The binder covers a stretch of β-sheet on a DUF5072 domain-containing protein from Listeria, together with the flanking loops and the edge of a helix. This surface mixes hydrophobic side chains with several glutamates.

Target sequence: MLRRLSFTYVIKAVQERLNSANLNCLLLMPENIVEPCVIIEMEKQDEVESEFEWKESYHFFIHAFAASLDELYQQIQKVEDELATRISIPEGYEIVSQKARGEQKLVQENQIIHVKMGYEFVISHGVKTKI

Starting minibinder (70 residues): MFSRFFYESQEEYEQAQLEMMERLVERVRKDPSEKNKRALRIFYYLAIYSANASEALKEKFRRLYKEAMQ

Predicted complex (target, then binder):
Amino acid sequence: MLRRLSFTYVIKAVQERLNSANLNCLLLMPENIVEPCVIIEMEKQDEVESEFEWKESYHFFIHAFAASLDELYQQIQKVEDELATRISIPEGYEIVSQKARGEQKLVQENQIIHVKMGYEFVISHGVKTKI
Amino acid sequence: MFSRFFYESQEEYEQAQLEMMERLVERVRKDPSEKNKRALRIFYYLAIYSANASEALKEKFRRLYKEAMQ
């Protein structure tokens, strides 16, 4: 029987995937931050109702900041491309889905170029042993 | 840290975010360079579009940002 896969593990795997594409992906907000950068915001982790399987959903946002609209569009494309492929998770867990969710909210004002991208990952922990 | 997930309470999370905002505002007040303004601007937009910050905190951030960037 597996332990609950931590949100921190999932998010670090996402960060590593995005950094393999040179996205400057951060989990912390440093005081000396500069574009281009990507910041992951963890929203929530919930058990998904299922009759036979223990599934968890992991909801998070990816914030991208860029110096130009062209750069922002390249960041968006790279995030979408990288997260279309299953992230690396430990043996025994299985990725059910990695889906973009919600509208991409693009902001260009006050010298800021920013998008917020929502994601929902569903990961199976195997067959339920609880009644 | 930026995500609420790492804090034991909503109060702790929001106090930490407010302290970060206030530090960045103070840096701009003392040195209104583009580097310092950029850091404040990025943090502000990250915070305003945060899933976890309360509307009361976001309103406080809007006031602080408006004053700092005038």

All complexes described here are modeled, and the binding outcomes drawn from them are predictions rather than measurements. Each variant is built from and compared with the reference, the best design so far.

Variant 1 combines R38M and R41L in binder helix 2, where Arg38 forms a salt bridge with target Glu35 and Arg41 hydrogen-bonds to target Gln111. Predicted affinity falls. Both new side chains rest against target Ile112, but this packing probably cannot make up for the lost polar bonds.

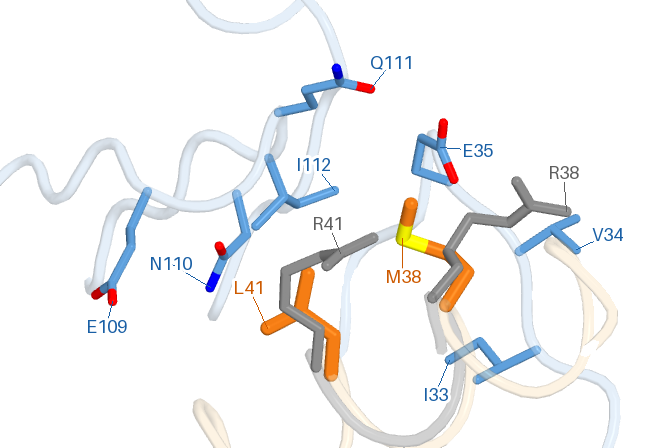
R38M and R41L near target Glu35, Gln111 and Ile112, with old side chains gray, new ones orange and target residues blue. In every panel, a dashed line is a polar contact in that particular model; the discussion ignores those that don't recur across predictions.

Variant 2 carries S3K and R27S. Ser3, in the binder's N-terminal loop, hydrogen-bonds to the target Met42 backbone, while Arg27 in helix 1 pairs with target Glu31. The variant ranks worse. Lys3 shifts to target Leu28, and binder positions 23 and 27 both lose their salt bridges, so either substitution could be responsible.

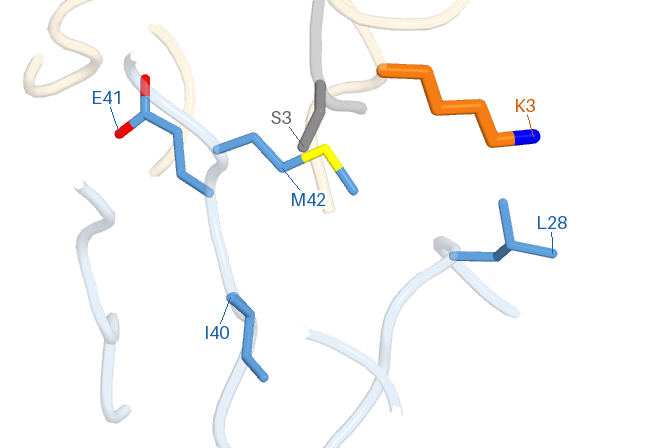
S3K near target Leu28 and Met42.

Variant 3 changes the same serine with S3N and adds Y65F in helix 3, where the tyrosine has no steady target contact. Predicted affinity rises, and this becomes the reference. Asn3 hydrogen-bonds to the backbone of target Leu27, Ile40 and Met42, while binder Phe65 grazes target Asn110. An amide, both donor and acceptor, plausibly suits this exposed backbone, although its effect is not isolated.

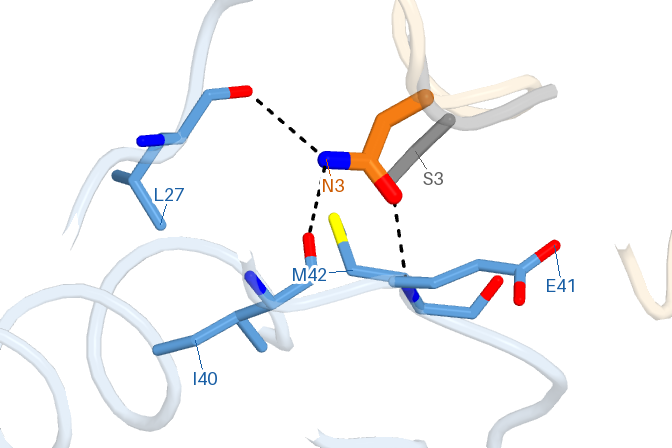
S3N beside target Leu27, Ile40 and Met42.

Variant 4 introduces F5E and F6D into the N-terminal loop. Binder Phe5 lies against target Phe7 and Met42 through Lys44, and binder Phe6 brushes target Thr8 and Met42. The pair is expected to reduce affinity. Glu5 keeps only target Phe7 and Met42, Asp6 makes no lasting contact, and Asn3 releases target Ile40. Added negative charge may be unwelcome beside an acidic strand.

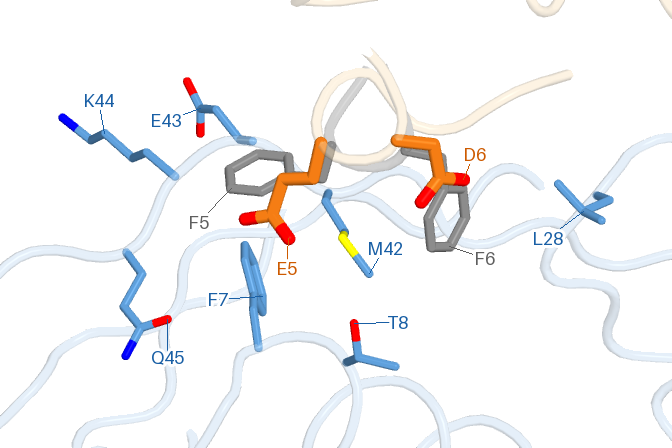
F5E and F6D near target Phe7, Thr8 and Met42.

Variant 5 replaces that same Phe5 and the non-contacting binder Arg4, through F5N and R4I. It ranks about the same, so the reference stays. Asn5 touches only target Met42, which Ile4 skims. A new hydrogen bond from binder Asn52 to target Glu41 may offset the lost packing.

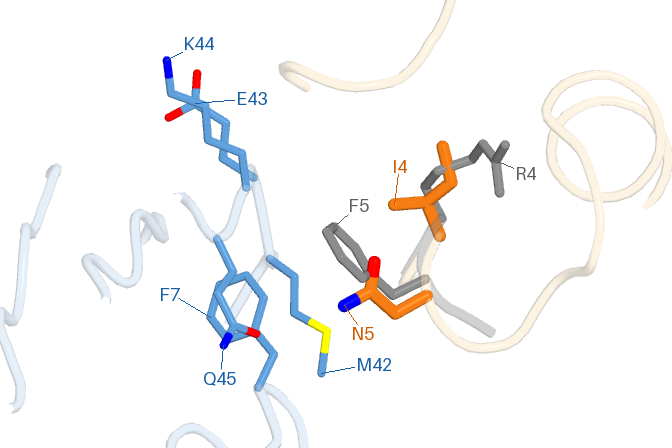
R4I and F5N near target Phe7 and Met42.

Variant 6 pairs F2S with Y45N. Binder Phe2 leans on target Glu41, while Tyr45 in helix 2 covers target Phe65, Val107, Glu109 and Ile112 and hydrogen-bonds to Asn110. It ranks better, and both substitutions are carried forward. Asn45 keeps the Asn110 bond and adds one to the target Glu109 backbone, while Ser2 grazes target Leu28. Binder Met1 and Tyr49 gain hydrogen bonds to target Met29 and Glu109, respectively. Smaller residues may let both regions settle, with neither substitution separately credited.

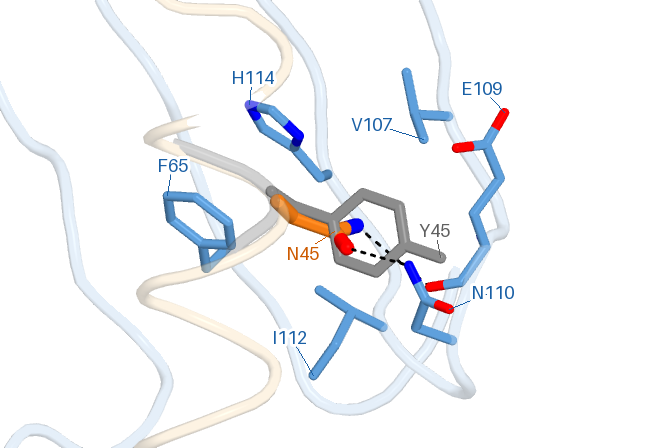
Y45N among target Glu109, Asn110 and Ile112.

Variant 7 applies F5N and N45H, replacing the ring beside target Phe7 and the amide bonded to target Glu109 and Asn110. Predicted affinity decreases. Asn5 reaches only target Met42. His45 retains the bonds and packs more widely, but binder Tyr44 and Tyr49 lose packing on the same loop, suggesting that the ring displaces its neighbors.

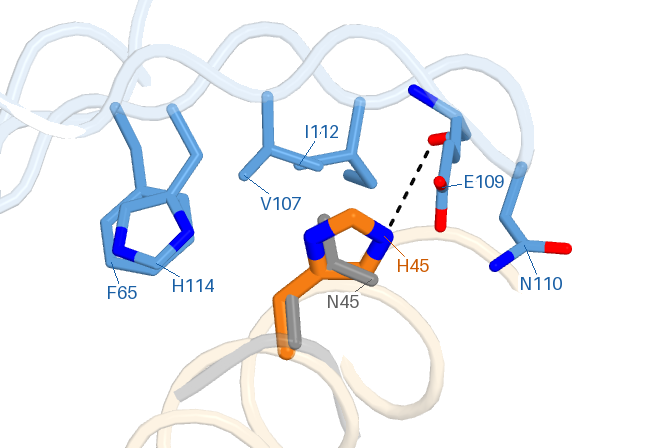
N45H among target Val107, Glu109 and Asn110.

Variant 8 contains N3I and A39M. Binder Asn3 bonds to target backbone, and Ala39 in helix 2 lightly contacts target Met29, Glu31 and Ile33. It ranks worse. Met39 packs against target Asn32 and Ile33, but Ile3, whose side chain cannot hydrogen-bond, only skims target Met42. Binder Met1 also loses its bond, which points to a loosened N-terminus.

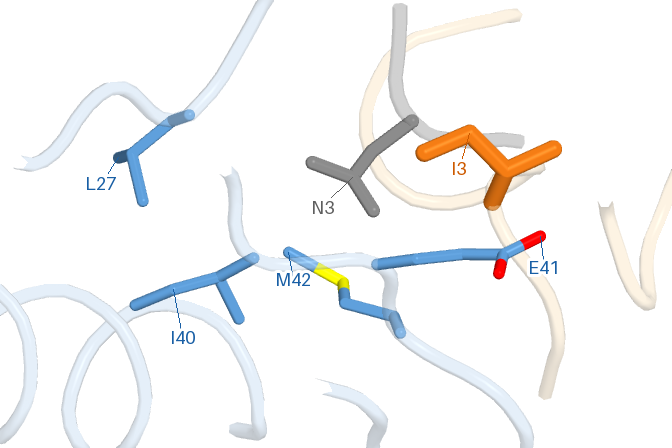
N3I beside target Leu27, Ile40 and Met42.

Variant 9, S2L with N3Y, alters the serine grazing target Leu28 and the backbone-bonded Asn3. Predicted affinity falls sharply. Leu2 remains peripheral, and Tyr3 still bonds to target Leu27 and Ile40, though not Met42. Binder Asn52 loses its bond to target Glu41. Crowding is possible, but the contacts hardly explain so large a drop.

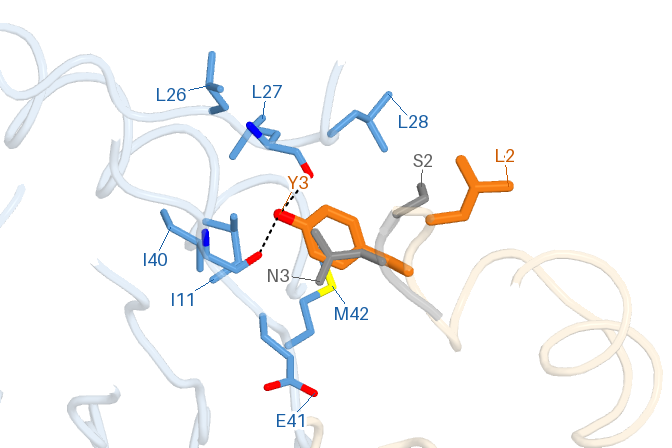
S2L and N3Y near target Leu27, Leu28 and Ile40.

Variant 10 makes F43D and S50Y. Binder Phe43 rests on target Met29, and Ser50, just past helix 2, hydrogen-bonds to target Glu41. The variant ranks far worse. Its complex cannot be modeled reliably, so new contacts are unknown. A charge at a hydrophobic contact or a ring in a small polar site could each be disruptive.

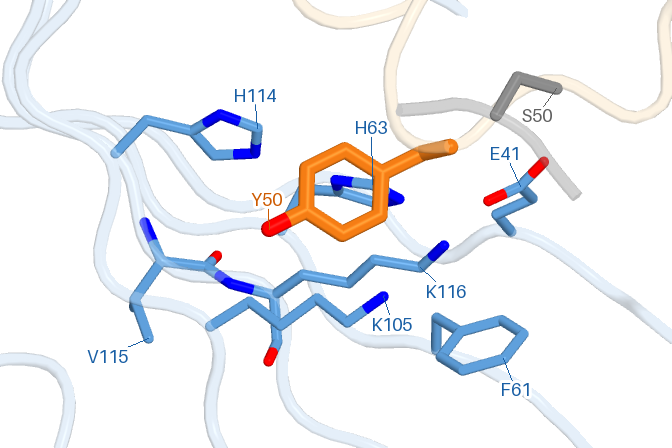
S50Y, laid onto the reference pose, near target Glu41, Phe61 and His63.

Variant 11 uses N3G and F5E, at the two binder loop residues packed against target Met42. Predicted affinity is essentially unchanged, and the reference is retained. Gly3 brushes target Leu27 and Leu28, and Glu5 meets target Ile11 and Met42. Binder Ser2 now bonds to the target Leu27 backbone, so a more flexible loop may compensate for the missing amide.

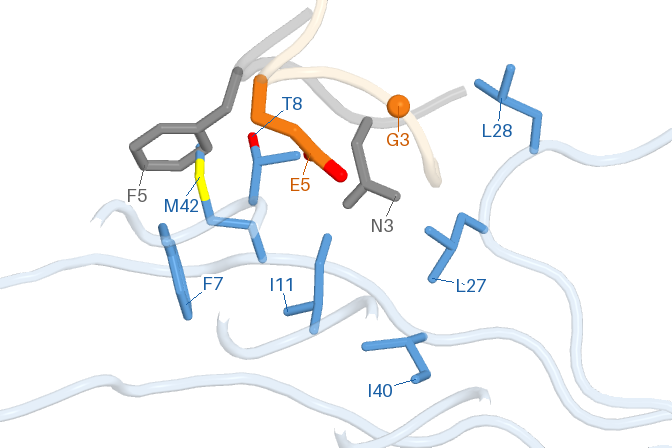
N3G and F5E near target Ile11, Leu27 and Met42.

Variant 12 joins N45H to Y49E in helix 2. Both original residues hydrogen-bond to target Glu109, and Tyr49 also lies on target Val107 and His114. The changes are expected to reduce affinity. Glu49 gains a salt bridge with target Lys105, but the Glu109 bonds and Val107 packing disappear, which likely costs more.

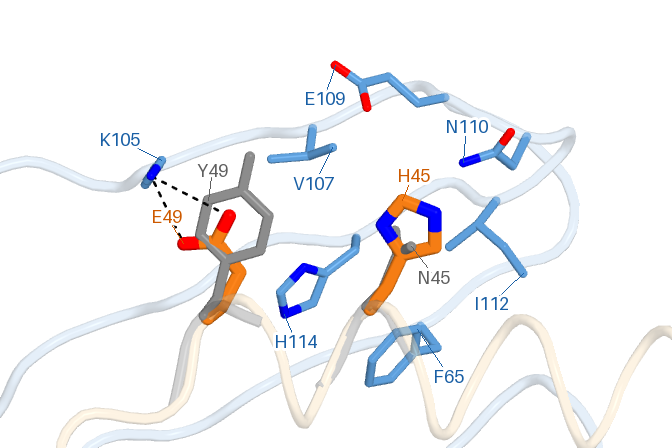
N45H and Y49E among target Lys105, Val107 and Glu109.

Variant 13 carries R27E and F65L. Binder Arg27 pairs with target Glu31, and binder Phe65 contacts target Asn110. Predicted affinity decreases. Glu27 disengages, Leu65 only grazes Asn110, and the binder's N-terminal loop loses hydrogen bonds. Repulsion from target Glu31 is a likely contributor.

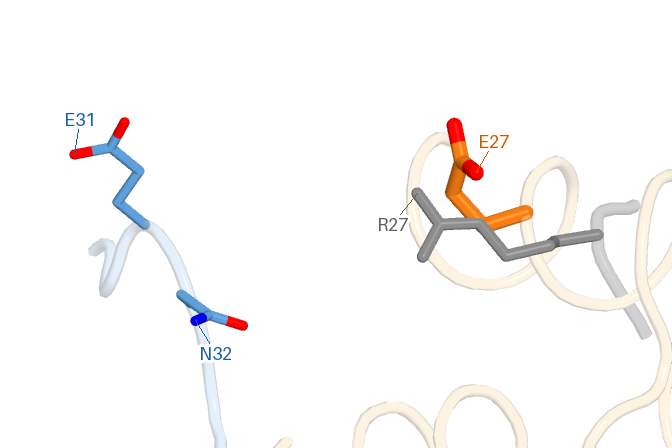
R27E near target Glu31 and Asn32.

Variant 14 combines F5K, at the ring beside target Phe7 and Met42 through Lys44, with M20F, at a helix 1 methionine touching target Glu31. It ranks level with the reference and is not adopted. Lys5 keeps target Phe7 and Met42. Phe20 reaches target Met29 as binder Ile42 leaves it, perhaps an even exchange.

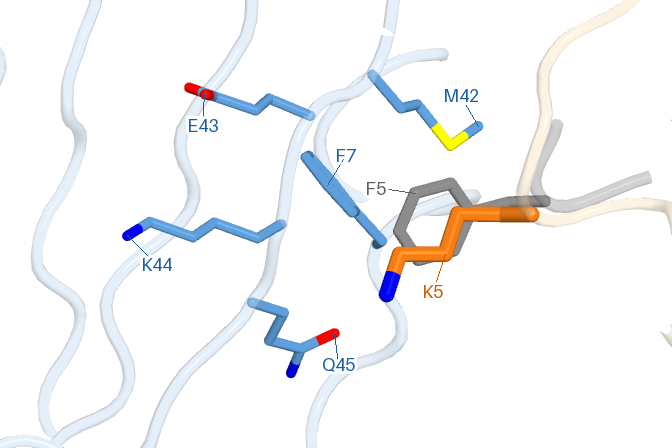
F5K near target Phe7, Met42 and Glu43.

Variant 15 introduces F6M and N45D. Binder Phe6 skims target Thr8, Leu27 and Met42, while Asn45 bonds to target Glu109 and Asn110. Predicted affinity falls steeply, and no dependable binding geometry emerges. Aspartate matches asparagine in size but lacks its donor group and would bring negative charge near Glu109, a plausible but unisolated cause.

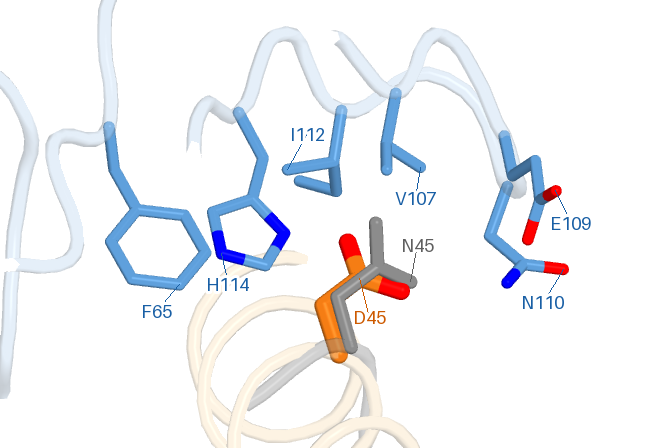
N45D, laid onto the reference pose, near target Glu109 and Asn110.

Variant 16 makes M1S and F6G, at the methionine whose backbone pairs with target Met29 and the lightly contacting Phe6. It ranks worse. Neither new residue holds the target, and binder Asn3 loses all its bonds to target backbone. The loop appears to peel away, despite new packing by binder Tyr13 and Gln17.

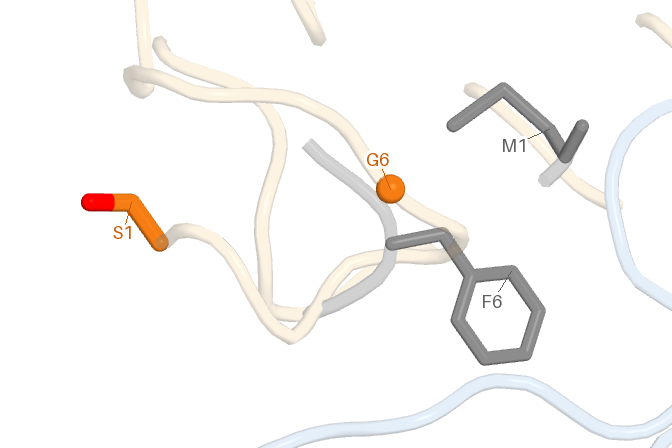
M1S and F6G, with the reference binder laid onto the new pose and no target residue close enough to draw.

Variant 17 pairs L24P with Y44Q. Binder Leu24 contacts target Glu31, and binder Tyr44 contacts target Asn110. The pair is expected to reduce affinity greatly. Pro24 loses contact, Gln44 keeps only a faint one, and the N-terminal loop sheds bonds. Proline, lacking a backbone NH, probably distorts helix 1.

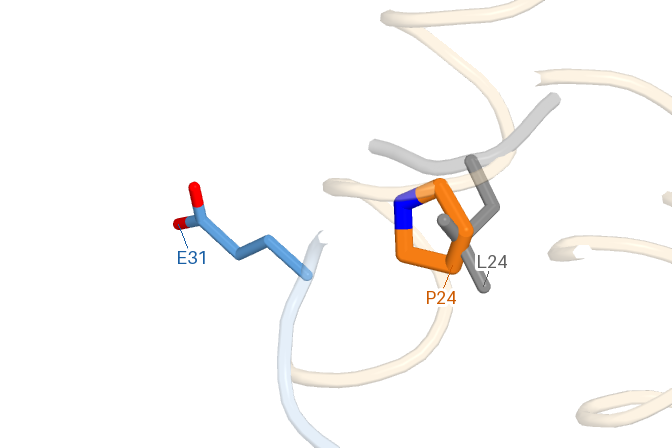
L24P near target Glu31.

Variant 18 contains R23H and N45F, replacing an arginine salt-bridged to target Glu31 and the amide bonded to target Glu109 and Asn110. Predicted affinity falls. His23 exchanges the salt bridge for a hydrogen bond, and Phe45 spreads onto target Phe65 and Val107 without hydrogen bonding. Broader packing apparently does not repay the polar losses.

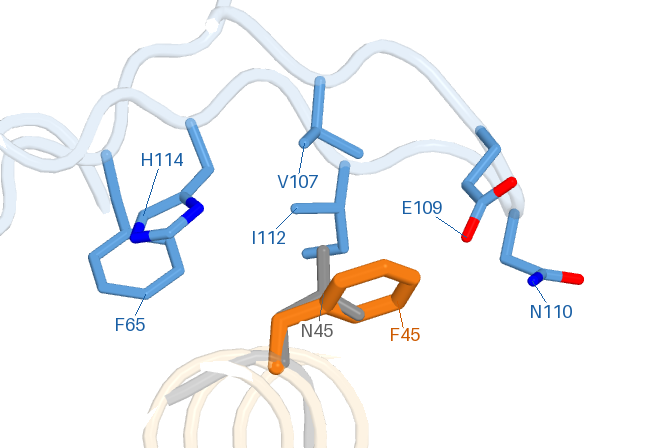
N45F among target Phe65, Val107 and Asn110.

Variant 19 applies R38N and L46I in helix 2. Arg38 pairs with target Glu35, and Leu46 sits on target Met29, Ile39, His63 and Phe65. It ranks worse. Asn38 offers Glu35 only a neutral hydrogen bond, and the β-branched Ile46 no longer reaches Met29. Either loss could explain the result.

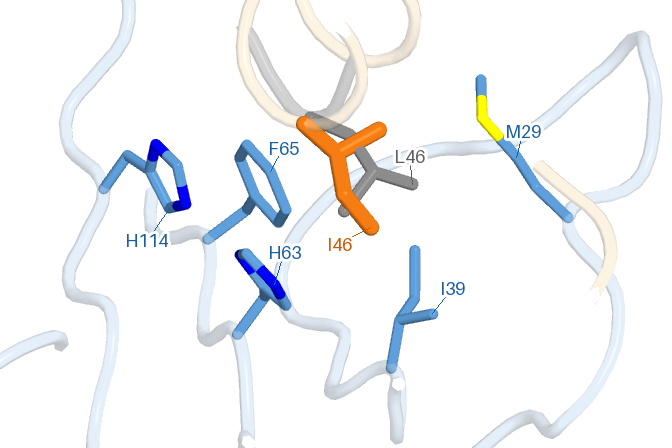
L46I among target Met29, Ile39, His63 and Phe65.

The best design overall is variant 6, which carries F2S, S3N, Y45N and Y65F. It ranks better than the starting design, and its interface is modeled with confidence.

Final sequence: MSNRFFYESQEEYEQAQLEMMERLVERVRKDPSEKNKRALRIFYNLAIYSANASEALKEKFRRLFKEAMQ

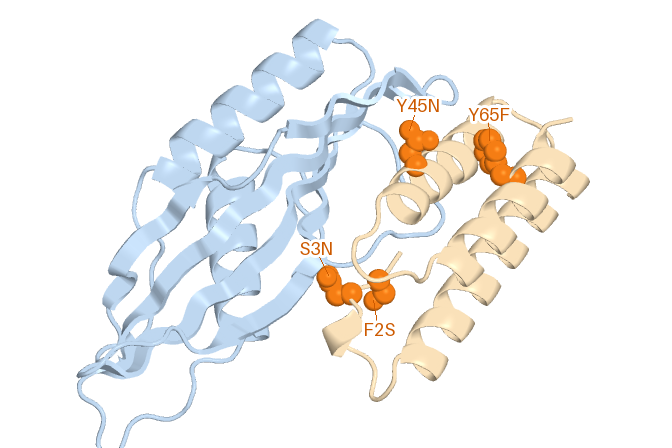
The final complex, with the target pale blue, the binder pale orange and side chains that differ from the start as orange spheres.

The predictions favor a binder whose helix 2 lays Ile42, Phe43, Leu46 and Tyr49 across the target patch around Met29, Ile39, Phe65 and Val107. Around that core, they favor arginines at binder positions 23, 27 and 38 facing target Glu31 and Glu35, with binder Arg41 bonding to target Gln111 and a small polar residue at position 50 bonding to target Glu41. Neutral amides at binder positions 3 and 45 suit the target's exposed backbone, although glycine at 3 is tolerated alongside F5E. Binder position 5 accepts varied side chains.

Because substitutions come in pairs, these preferences remain inferences. The predictions disfavor bulky residues at binder position 3, rings at 45, acidic residues at 27, 43, 45 or 49, proline within helix 1, and trading salt bridges for hydrophobic contact.